Client: My target is a PadR family transcriptional regulator from an unclassified Curtobacterium: MDAIQRVTRPTASVLETMLGHRQPMWGLRLAKETSLAPATVYSLLARLERAGVVASSWEEETERPGPRRRLYELTQDGAIVAAAAVRAYAAKGTRAPRAAGLAGRTQ

My starting binder is this nanobody: QVQLQESGGGLVQAGGSLRLSCAASGTFDFLLSMGWYRQAPGKEREFVAAITSLGKTKYADSVKGRFTISRDNAKNTVYLQMNSLKPEDTAVYYCAVKILLPGRSERVVYWGQGTQVTVSS

A model of the two together, with the target as the first chain:
Amino acid sequence: MDAIQRVTRPTASVLETMLGHRQPMWGLRLAKETSLAPATVYSLLARLERAGVVASSWEEETERPGPRRRLYELTQDGAIVAAAAVRAYAAKGTRAPRAAGLAGRTQ
Amino acid sequence: QVQLQESGGGLVQAGGSLRLSCAASGTFDFLLSMGWYRQAPGKEREFVAAITSLGKTKYADSVKGRFTISRDNAKNTVYLQMNSLKPEDTAVYYCAVKILLPGRSERVVYWGQGTQVTVSS
Repeated sequence: MDAIQRVTRPTASVLETMLGHRQPMWGLRLAKETSLAPATVYSLLARLERAGVVASSWEEETERPGPRRRLYELTQDGAIVAAAAVRAYAAKGTRAPRAAGLAGRTQ
Repeated sequence: QVQLQESGGGLVQAGGSLRLSCAASGTFDFLLSMGWYRQAPGKEREFVAAITSLGKTKYADSVKGRFTISRDNAKNTVYLQMNSLKPEDTAVYYCAVKILLPGRSERVVYWGQGTQVTVSS
């Protein structure tokens, strides 16, 4: 499995969303949950799947109308790597370099 | 283990404001999400608000526009700013945190002891 130690904000958002859900999710739900364009989400999922961080499967039995959906979830090792990546990304935000003046907010 | 220290509850008049806080300490790999639930007497515990490490928020419909959740990742602390309080907001408010255990993918939820919020009319 490839290490994903430095990630972009879109990648961190997808990984954090998947870490928060224990059930597989389809790509359009991930796009809605992350507020990312669907094309961006599918591109990220493809790269993460090649890296072994994410796995996909097809929806099996559904009473919902429409075609079966491709479902995505973190692999077991992928969840560990994803948590480390999200933690590292979130730590950059706590330094607030461009918002240093906001630390002195009056309200 | 994880320890949660809640504060900020109390008695307030309708229309008033309170700010709750909850600081997490102890042994964990990652604080995935932090949030608040509440339970009024005779009612089921209900979701109020949650925030992730990247700042993504969720709110119960009954509090949207009035409550604001925020998080200080450096202090592992979550805050709930409650404005325009109503008598129906009266409840015990519980801090809840979801963590990942060190070196594992297992998710565990820890609960605070609760803090009373009473909104008088």

Where does it sit?

Consultant: On a mostly helical surface. Numbering each chain sequentially, without an antibody scheme, CDR1 meets target L19, V86 and R87. CDR2 surrounds target E16 and reaches A12, E33, V86, Y89 and A90, while CDR3 lies by target L19 and R22. These structures and all effects on binding are computed predictions, presumably sensible guesses, but not measurements.

Client: What about F to Y at position 30 with K to L at position 98?

Consultant: F30, in CDR1, rests against target V86 and R87, and K98, in CDR3, grazes target G20. The pair is predicted to diminish binding sharply. The mutant has no reliable pose, so its contacts are unknown. The added hydroxyl may be awkward to bury, but either substitution could be responsible. The starting design remains the reference, the best so far, on which each mutant is built.

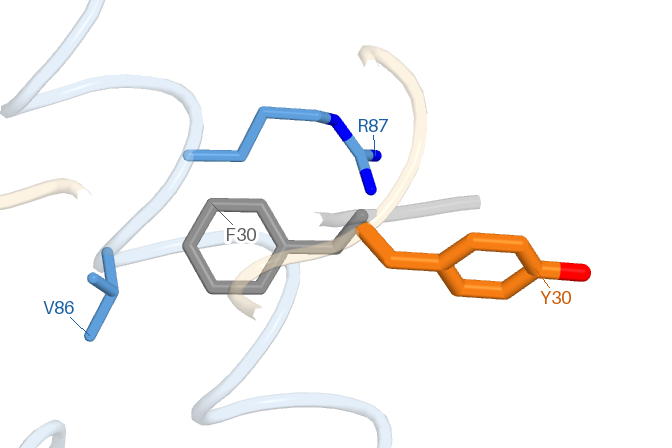
F to Y at position 30, overlaid on the reference pose, with the old side chain gray, the new one orange and target V86 and R87 blue. These views use one predicted model apiece and draw its polar contacts as dashes; some don't hold up in repeat predictions, and the text doesn't count them.

Client: And L to I at position 31?

Consultant: This CDR1 leucine makes no lasting contact with the target, and predicted binding is essentially unchanged. Isoleucine makes none either, which may explain the tolerance. Elsewhere, binder S105 gains contact with target A79, while binder D29 loses its backbone hydrogen bond to target R87 and binder L54 leaves target V86. The reference stays.

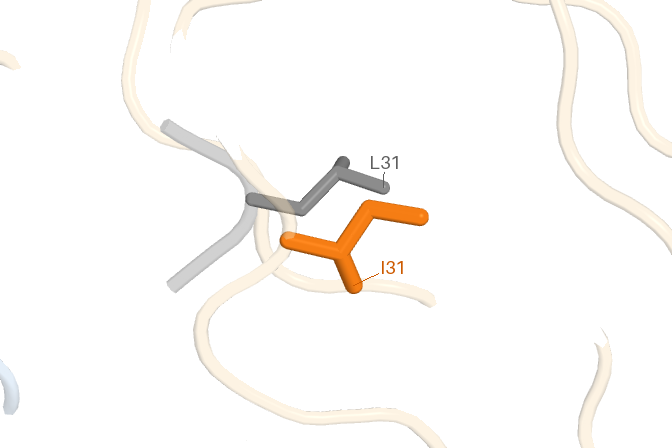
L to I at position 31, with no target residue near enough to draw.

Client: How about L to D at position 32 plus K to I at position 58?

Consultant: L32, in CDR1, leans on target L19, whereas K58, in CDR2, has no regular partner. The modelled interface deteriorates badly, and no dependable pose emerges. A carboxylate is probably a poor neighbor for the target's leucine, though the two effects cannot be separated.

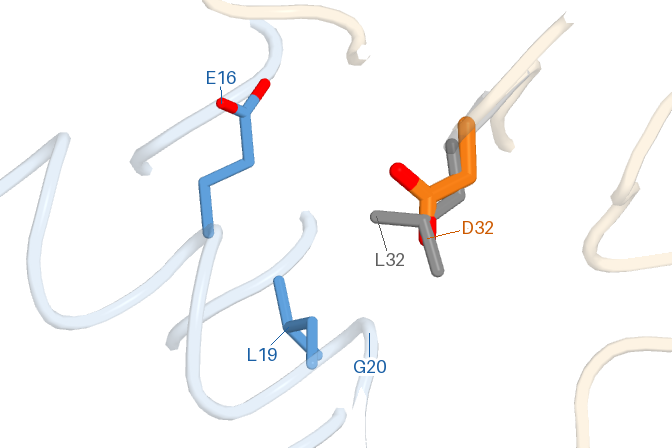
L to D at position 32, overlaid on the reference pose near target E16, L19 and G20.

Client: What happens with F to D at position 30 and L to Y at position 54?

Consultant: F30 covers target V86 and R87. L54, in CDR2, nestles among target A12, E16, V86, Y89 and A90, its backbone hydrogen-bonded to E16. Together these substitutions are predicted to diminish binding greatly, leaving the binder's placement uncertain. Charge at one nonpolar contact and extra bulk at another could both contribute.

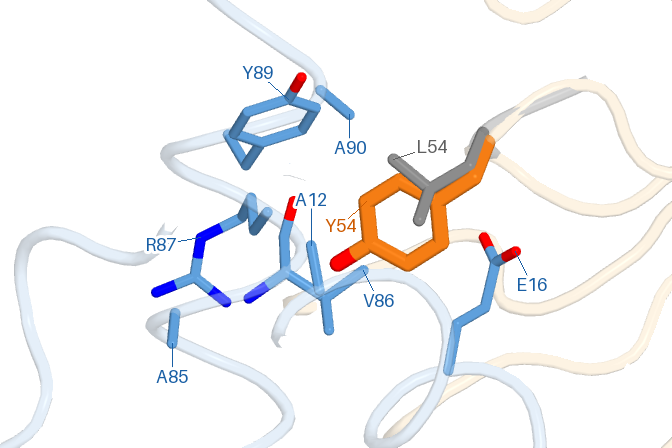
L to Y at position 54, overlaid on the reference pose among target A12, E16, V86, Y89 and A90.

Client: Suppose we combine D to Y at position 29 with T to I at position 52?

Consultant: D29, in CDR1, holds target R87 through a salt bridge and a backbone hydrogen bond. T52, in CDR2, touches and hydrogen-bonds to target E16. Here the modelled interface deteriorates, with no trustworthy pose. Tyrosine lacks the charge and isoleucine the hydroxyl, so the loss of either polar link might explain it.

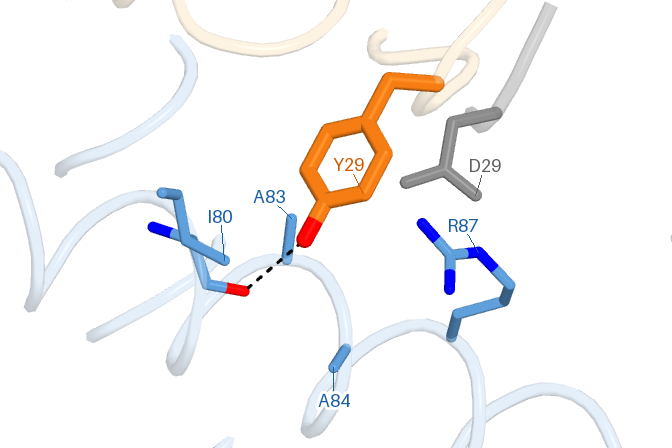
D to Y at position 29, near target I80, A83, A84 and R87.

Client: What does L to H at position 54 do?

Consultant: L54 fills the largely nonpolar patch around target A12, V86, Y89 and A90. This single substitution is predicted to diminish binding severely. No convincing pose remains, plausibly because histidine's polar ring suits that patch much less than a branched hydrocarbon does.

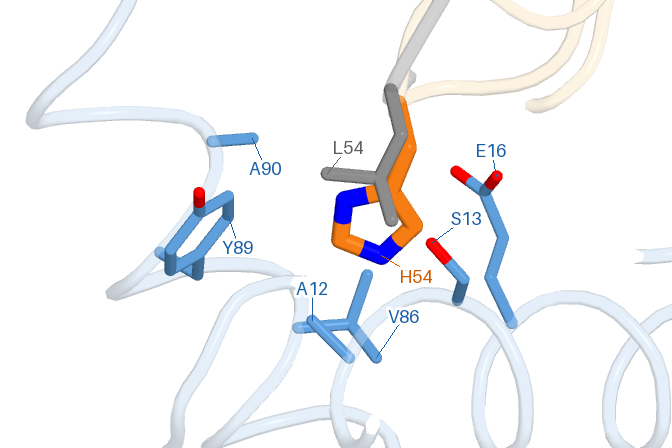
L to H at position 54, overlaid on the reference pose among target A12, S13, E16, V86, Y89 and A90.

Client: And F to E at position 30 with L to K at position 54?

Consultant: Both original residues touch target V86 and its neighbors. The modelled interface deteriorates drastically, and the binder cannot be placed reliably. Stripping water from charged groups is costly, which may count against both new residues.

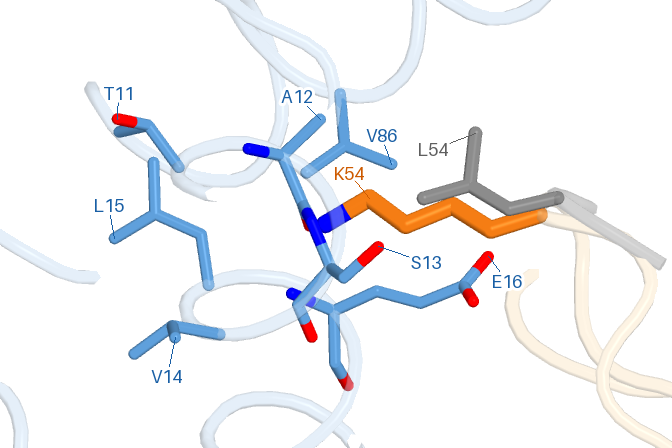
L to K at position 54, overlaid on the reference pose near target A12, S13, E16 and V86.

Client: What of F to D at position 30 alongside K to R at position 56?

Consultant: F30 lies on target V86 and R87, and K56, in CDR2, forms a salt bridge with target E33 and a hydrogen bond to its backbone. This mutant is predicted to diminish binding steeply, and its pose is unresolved. Since arginine keeps the charge, I suspect the lost phenyl ring, but neither change is isolated.

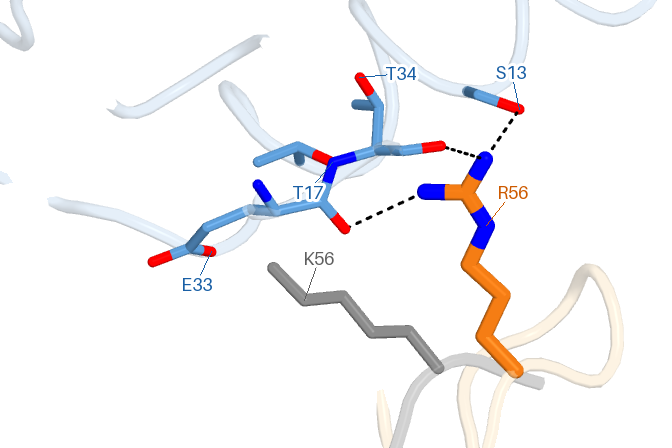
K to R at position 56, beside target S13, T17, E33 and T34.

Client: What about L to Y at position 54 by itself?

Consultant: The leucine sits between target A12 and E16 and the helix carrying V86, Y89 and A90. With tyrosine, the modelled interface deteriorates greatly and yields no credible pose. This substitution therefore does heavy damage even with F30 intact, perhaps because the ring is too large for the space.

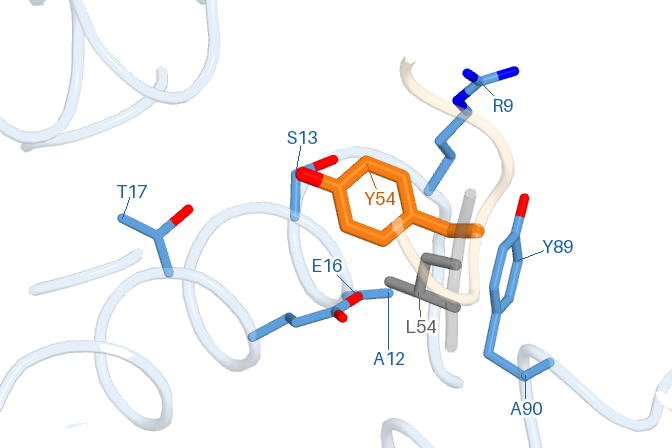
L to Y at position 54, with target R9, A12, S13, E16, T17, Y89 and A90.

Client: How do P to L at position 102 and R to T at position 104 fare?

Consultant: Neither original CDR3 residue has a consistent target contact. The pair is predicted to boost binding greatly and becomes the reference. L102 now lies against target A79 and A83, binder L100 gains contact with target L19, and T104 stays unengaged. Small alanines probably leave room for leucine to bury nonpolar surface, although removing the proline or the arginine could also help the loop settle.

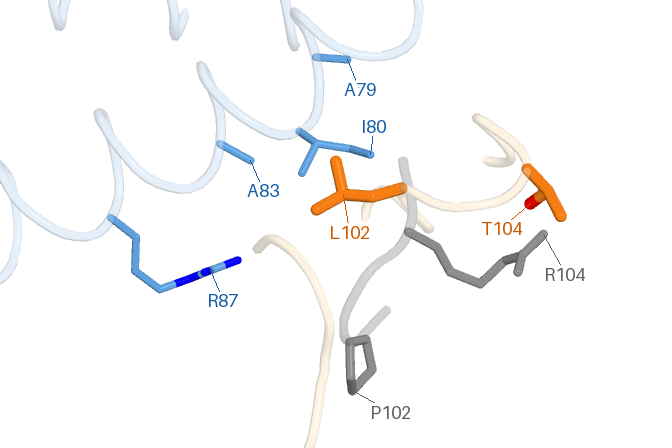
P to L at position 102 and R to T at position 104, with the old binder overlaid on the new pose near target A79, I80, A83 and R87.

Client: From that reference, what about L to R at position 32?

Consultant: L32 contacts target L19. The modelled interface deteriorates sharply, with no clear pose. Together with the earlier aspartate mutant, this suggests that a charge of either sign is a poor replacement for leucine meeting leucine.

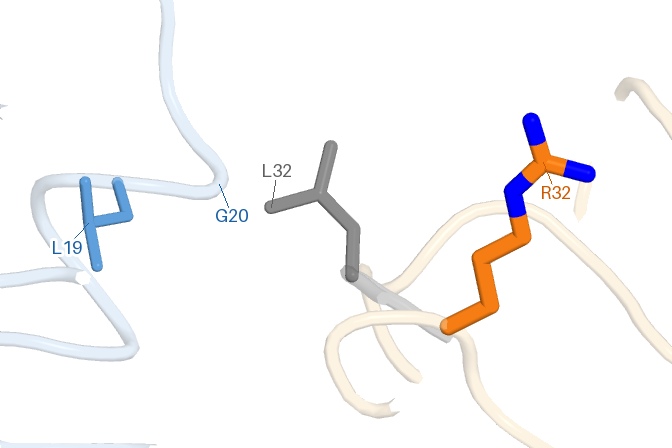
L to R at position 32, beside target L19 and G20.

Client: And L to F at position 32 with L to V at position 102?

Consultant: L32 meets target L19, and L102 meets target A79 and A83. The combination is predicted to diminish binding. The binder shifts, F32 rests on target G20 instead, and V102 has no stable contact. Valine may be too short or phenylalanine too bulky, so nonpolar character alone seems insufficient.

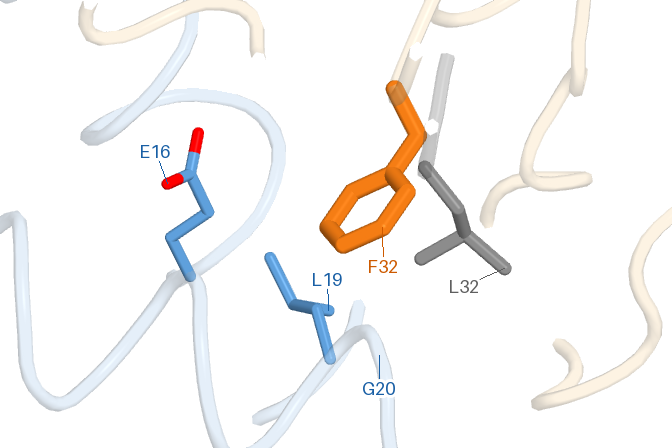
L to F at position 32, near target E16, L19 and G20.

Client: What if we make L to T at position 54 and L to T at position 102?

Consultant: In this reference, L54 occupies its usual patch, with backbone hydrogen bonds to target R9 and E16, while L102 covers target A79 and A83. The modelled interface deteriorates severely, and no placement is dependable. Shorter and more polar, threonine probably covers both surfaces poorly, though each position's share is unknown.

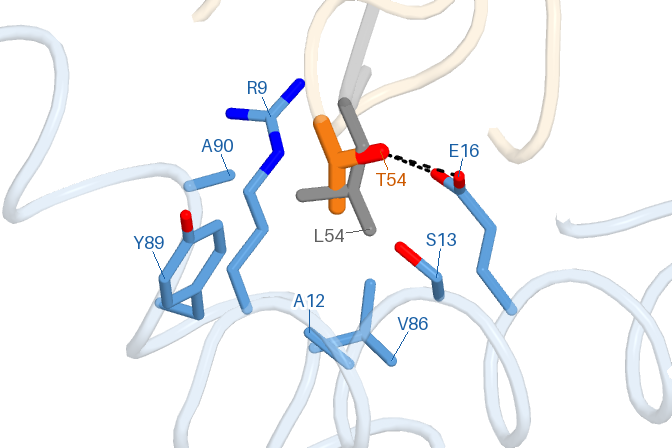
L to T at position 54, among target R9, A12, E16, V86, Y89 and A90.

Client: What does R to D at position 107 do?

Consultant: R107, in CDR3, hydrogen-bonds to the backbone of target L19 and lies against target R22, despite their like charges. Reversing the charge is predicted to diminish binding. D107 does touch R22 and forms a salt bridge with it, but the backbone bond disappears and the pose moves. That bond may be worth more than the charge match.

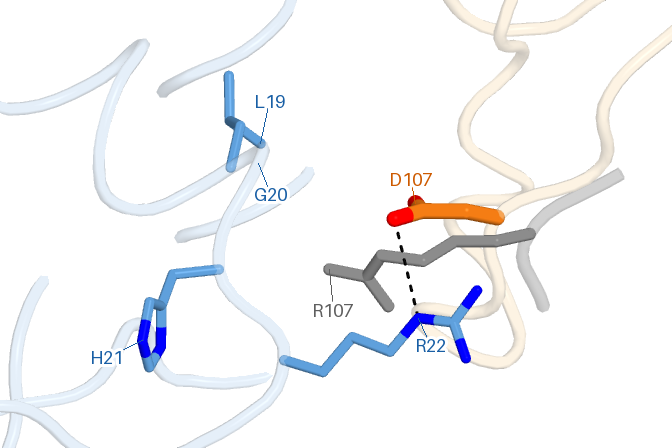
R to D at position 107, beside target L19, G20, H21 and R22.

Client: How about S to L at position 53?

Consultant: S53, in CDR2, hydrogen-bonds to target E16 through both backbone and side chain. The modelled interface improves, and this mutant becomes the reference. L53 keeps the backbone bond and adds contacts with target V86, R87 and A90. The extra packing likely outweighs the lost hydroxyl, especially as binder T52 and L54 still bond to E16.

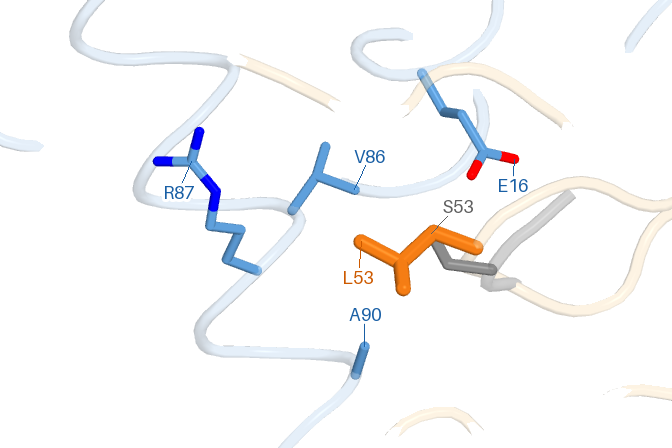
S to L at position 53, with target E16, V86, R87 and A90.

Client: What follows from F to E at position 30 plus K to N at position 56?

Consultant: F30 now spans target L19, A83, V86 and R87, and K56 pairs with target E33. These substitutions are predicted to diminish binding greatly. In a shifted pose, E30 touches A83 and forms a salt bridge with R87, while N56 merely brushes target E16. Binder S105 gains target Q76, but binder L53, L100 and L102 lose target A90, L19 and A83, respectively. The new charge pair apparently cannot repay the lost packing and the E33 link.

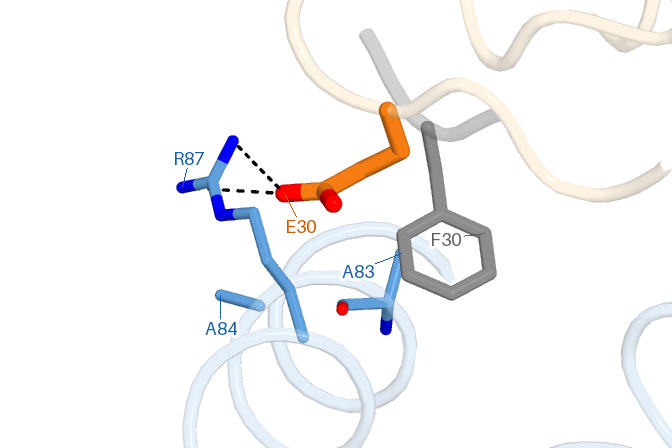
F to E at position 30, with the old binder overlaid on the new pose near target A83, A84 and R87.

Client: And F to E at position 30 with R to N at position 107?

Consultant: F30 has those same partners, while R107 lies on target R22 and now bonds to the backbone of target G20. The modelled interface deteriorates. As the binder moves, E30 forms a salt bridge with target R87, N107 touches R22 and bonds to the backbone of target L19, and binder L102 trades target A83 for I80. Losing the ring's packing is a plausible cause, but the asparagine may contribute.

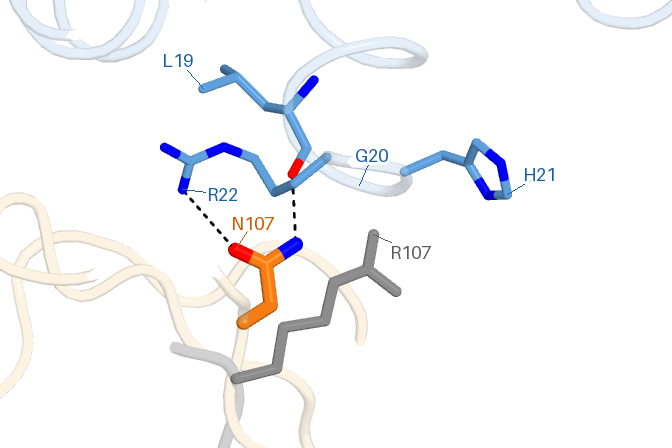
R to N at position 107, near target L19, G20, H21 and R22.

Client: What about L to W at position 100?

Consultant: L100, in CDR3, rests on target L19. Tryptophan there is predicted to diminish binding. It keeps L19 and also reaches target A79, so its contacts do not explain the decline. The pose shifts, possibly to accommodate the larger ring.

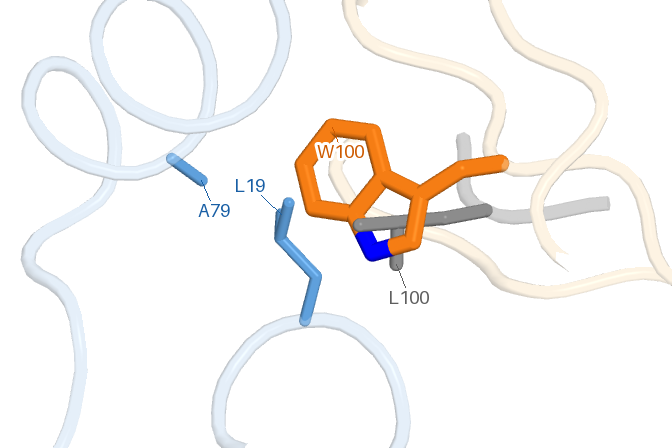
L to W at position 100, with the old binder overlaid on the new pose beside target L19 and A79.

Client: And S to K at position 105?

Consultant: S105, in CDR3, only skims target R22. The modelled interface holds about level. K105 gains a hydrogen bond to the backbone of target L74, perhaps too exposed to add much, and the substitution is not carried forward.

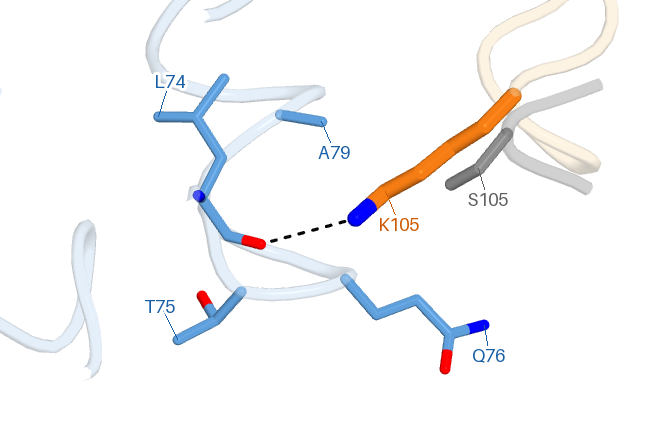
S to K at position 105, near target L74, T75, Q76 and A79.

Client: Which design comes out best overall?

Consultant: The one carrying S to L at position 53, P to L at position 102 and R to T at position 104: QVQLQESGGGLVQAGGSLRLSCAASGTFDFLLSMGWYRQAPGKEREFVAAITLLGKTKYADSVKGRFTISRDNAKNTVYLQMNSLKPEDTAVYYCAVKILLLGTSERVVYWGQGTQVTVSS

Together they are predicted to boost binding greatly over the start, though confidence in the modelled interface is only moderate.

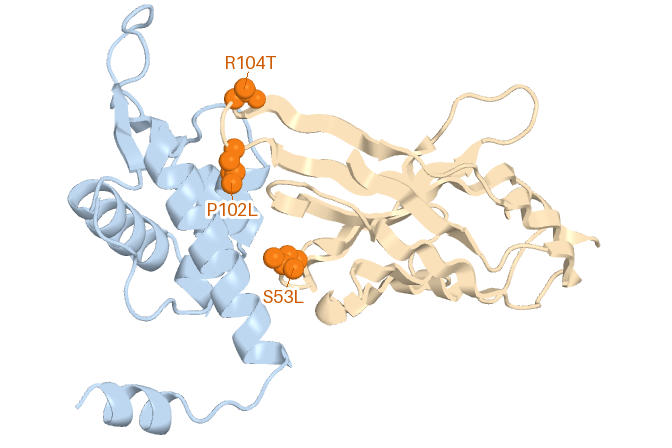
The whole final complex, with the target pale blue, the binder pale orange and side chains that differ from the start as orange spheres.

Client: So what does this target want from a binder?

Consultant: The predictions favor well-fitted nonpolar side chains along the target surface from A79 to A90 and around L19. On the binder, that means leucine at 54, leucine at 53 and probably at 102, and retained leucines at 32 and 100. Phenylalanine also appears preferred at 30, although it is only ever changed alongside another residue. Around this core, the favored design keeps hydrogen bonds to target E16 from binder T52 and the backbone at 53 and 54, a positive residue at 56 for target E33, a backbone bond from 29 to target R87, and a donor at 107 for the target backbone near L19 and G20.

The predictions disfavor polar or aromatic replacements at 54, charges at 30 or 32, tryptophan at 100 and, less certainly, shorter side chains at 102. They also argue against giving up existing packing or a backbone hydrogen bond merely to gain a salt bridge with target R87 or R22.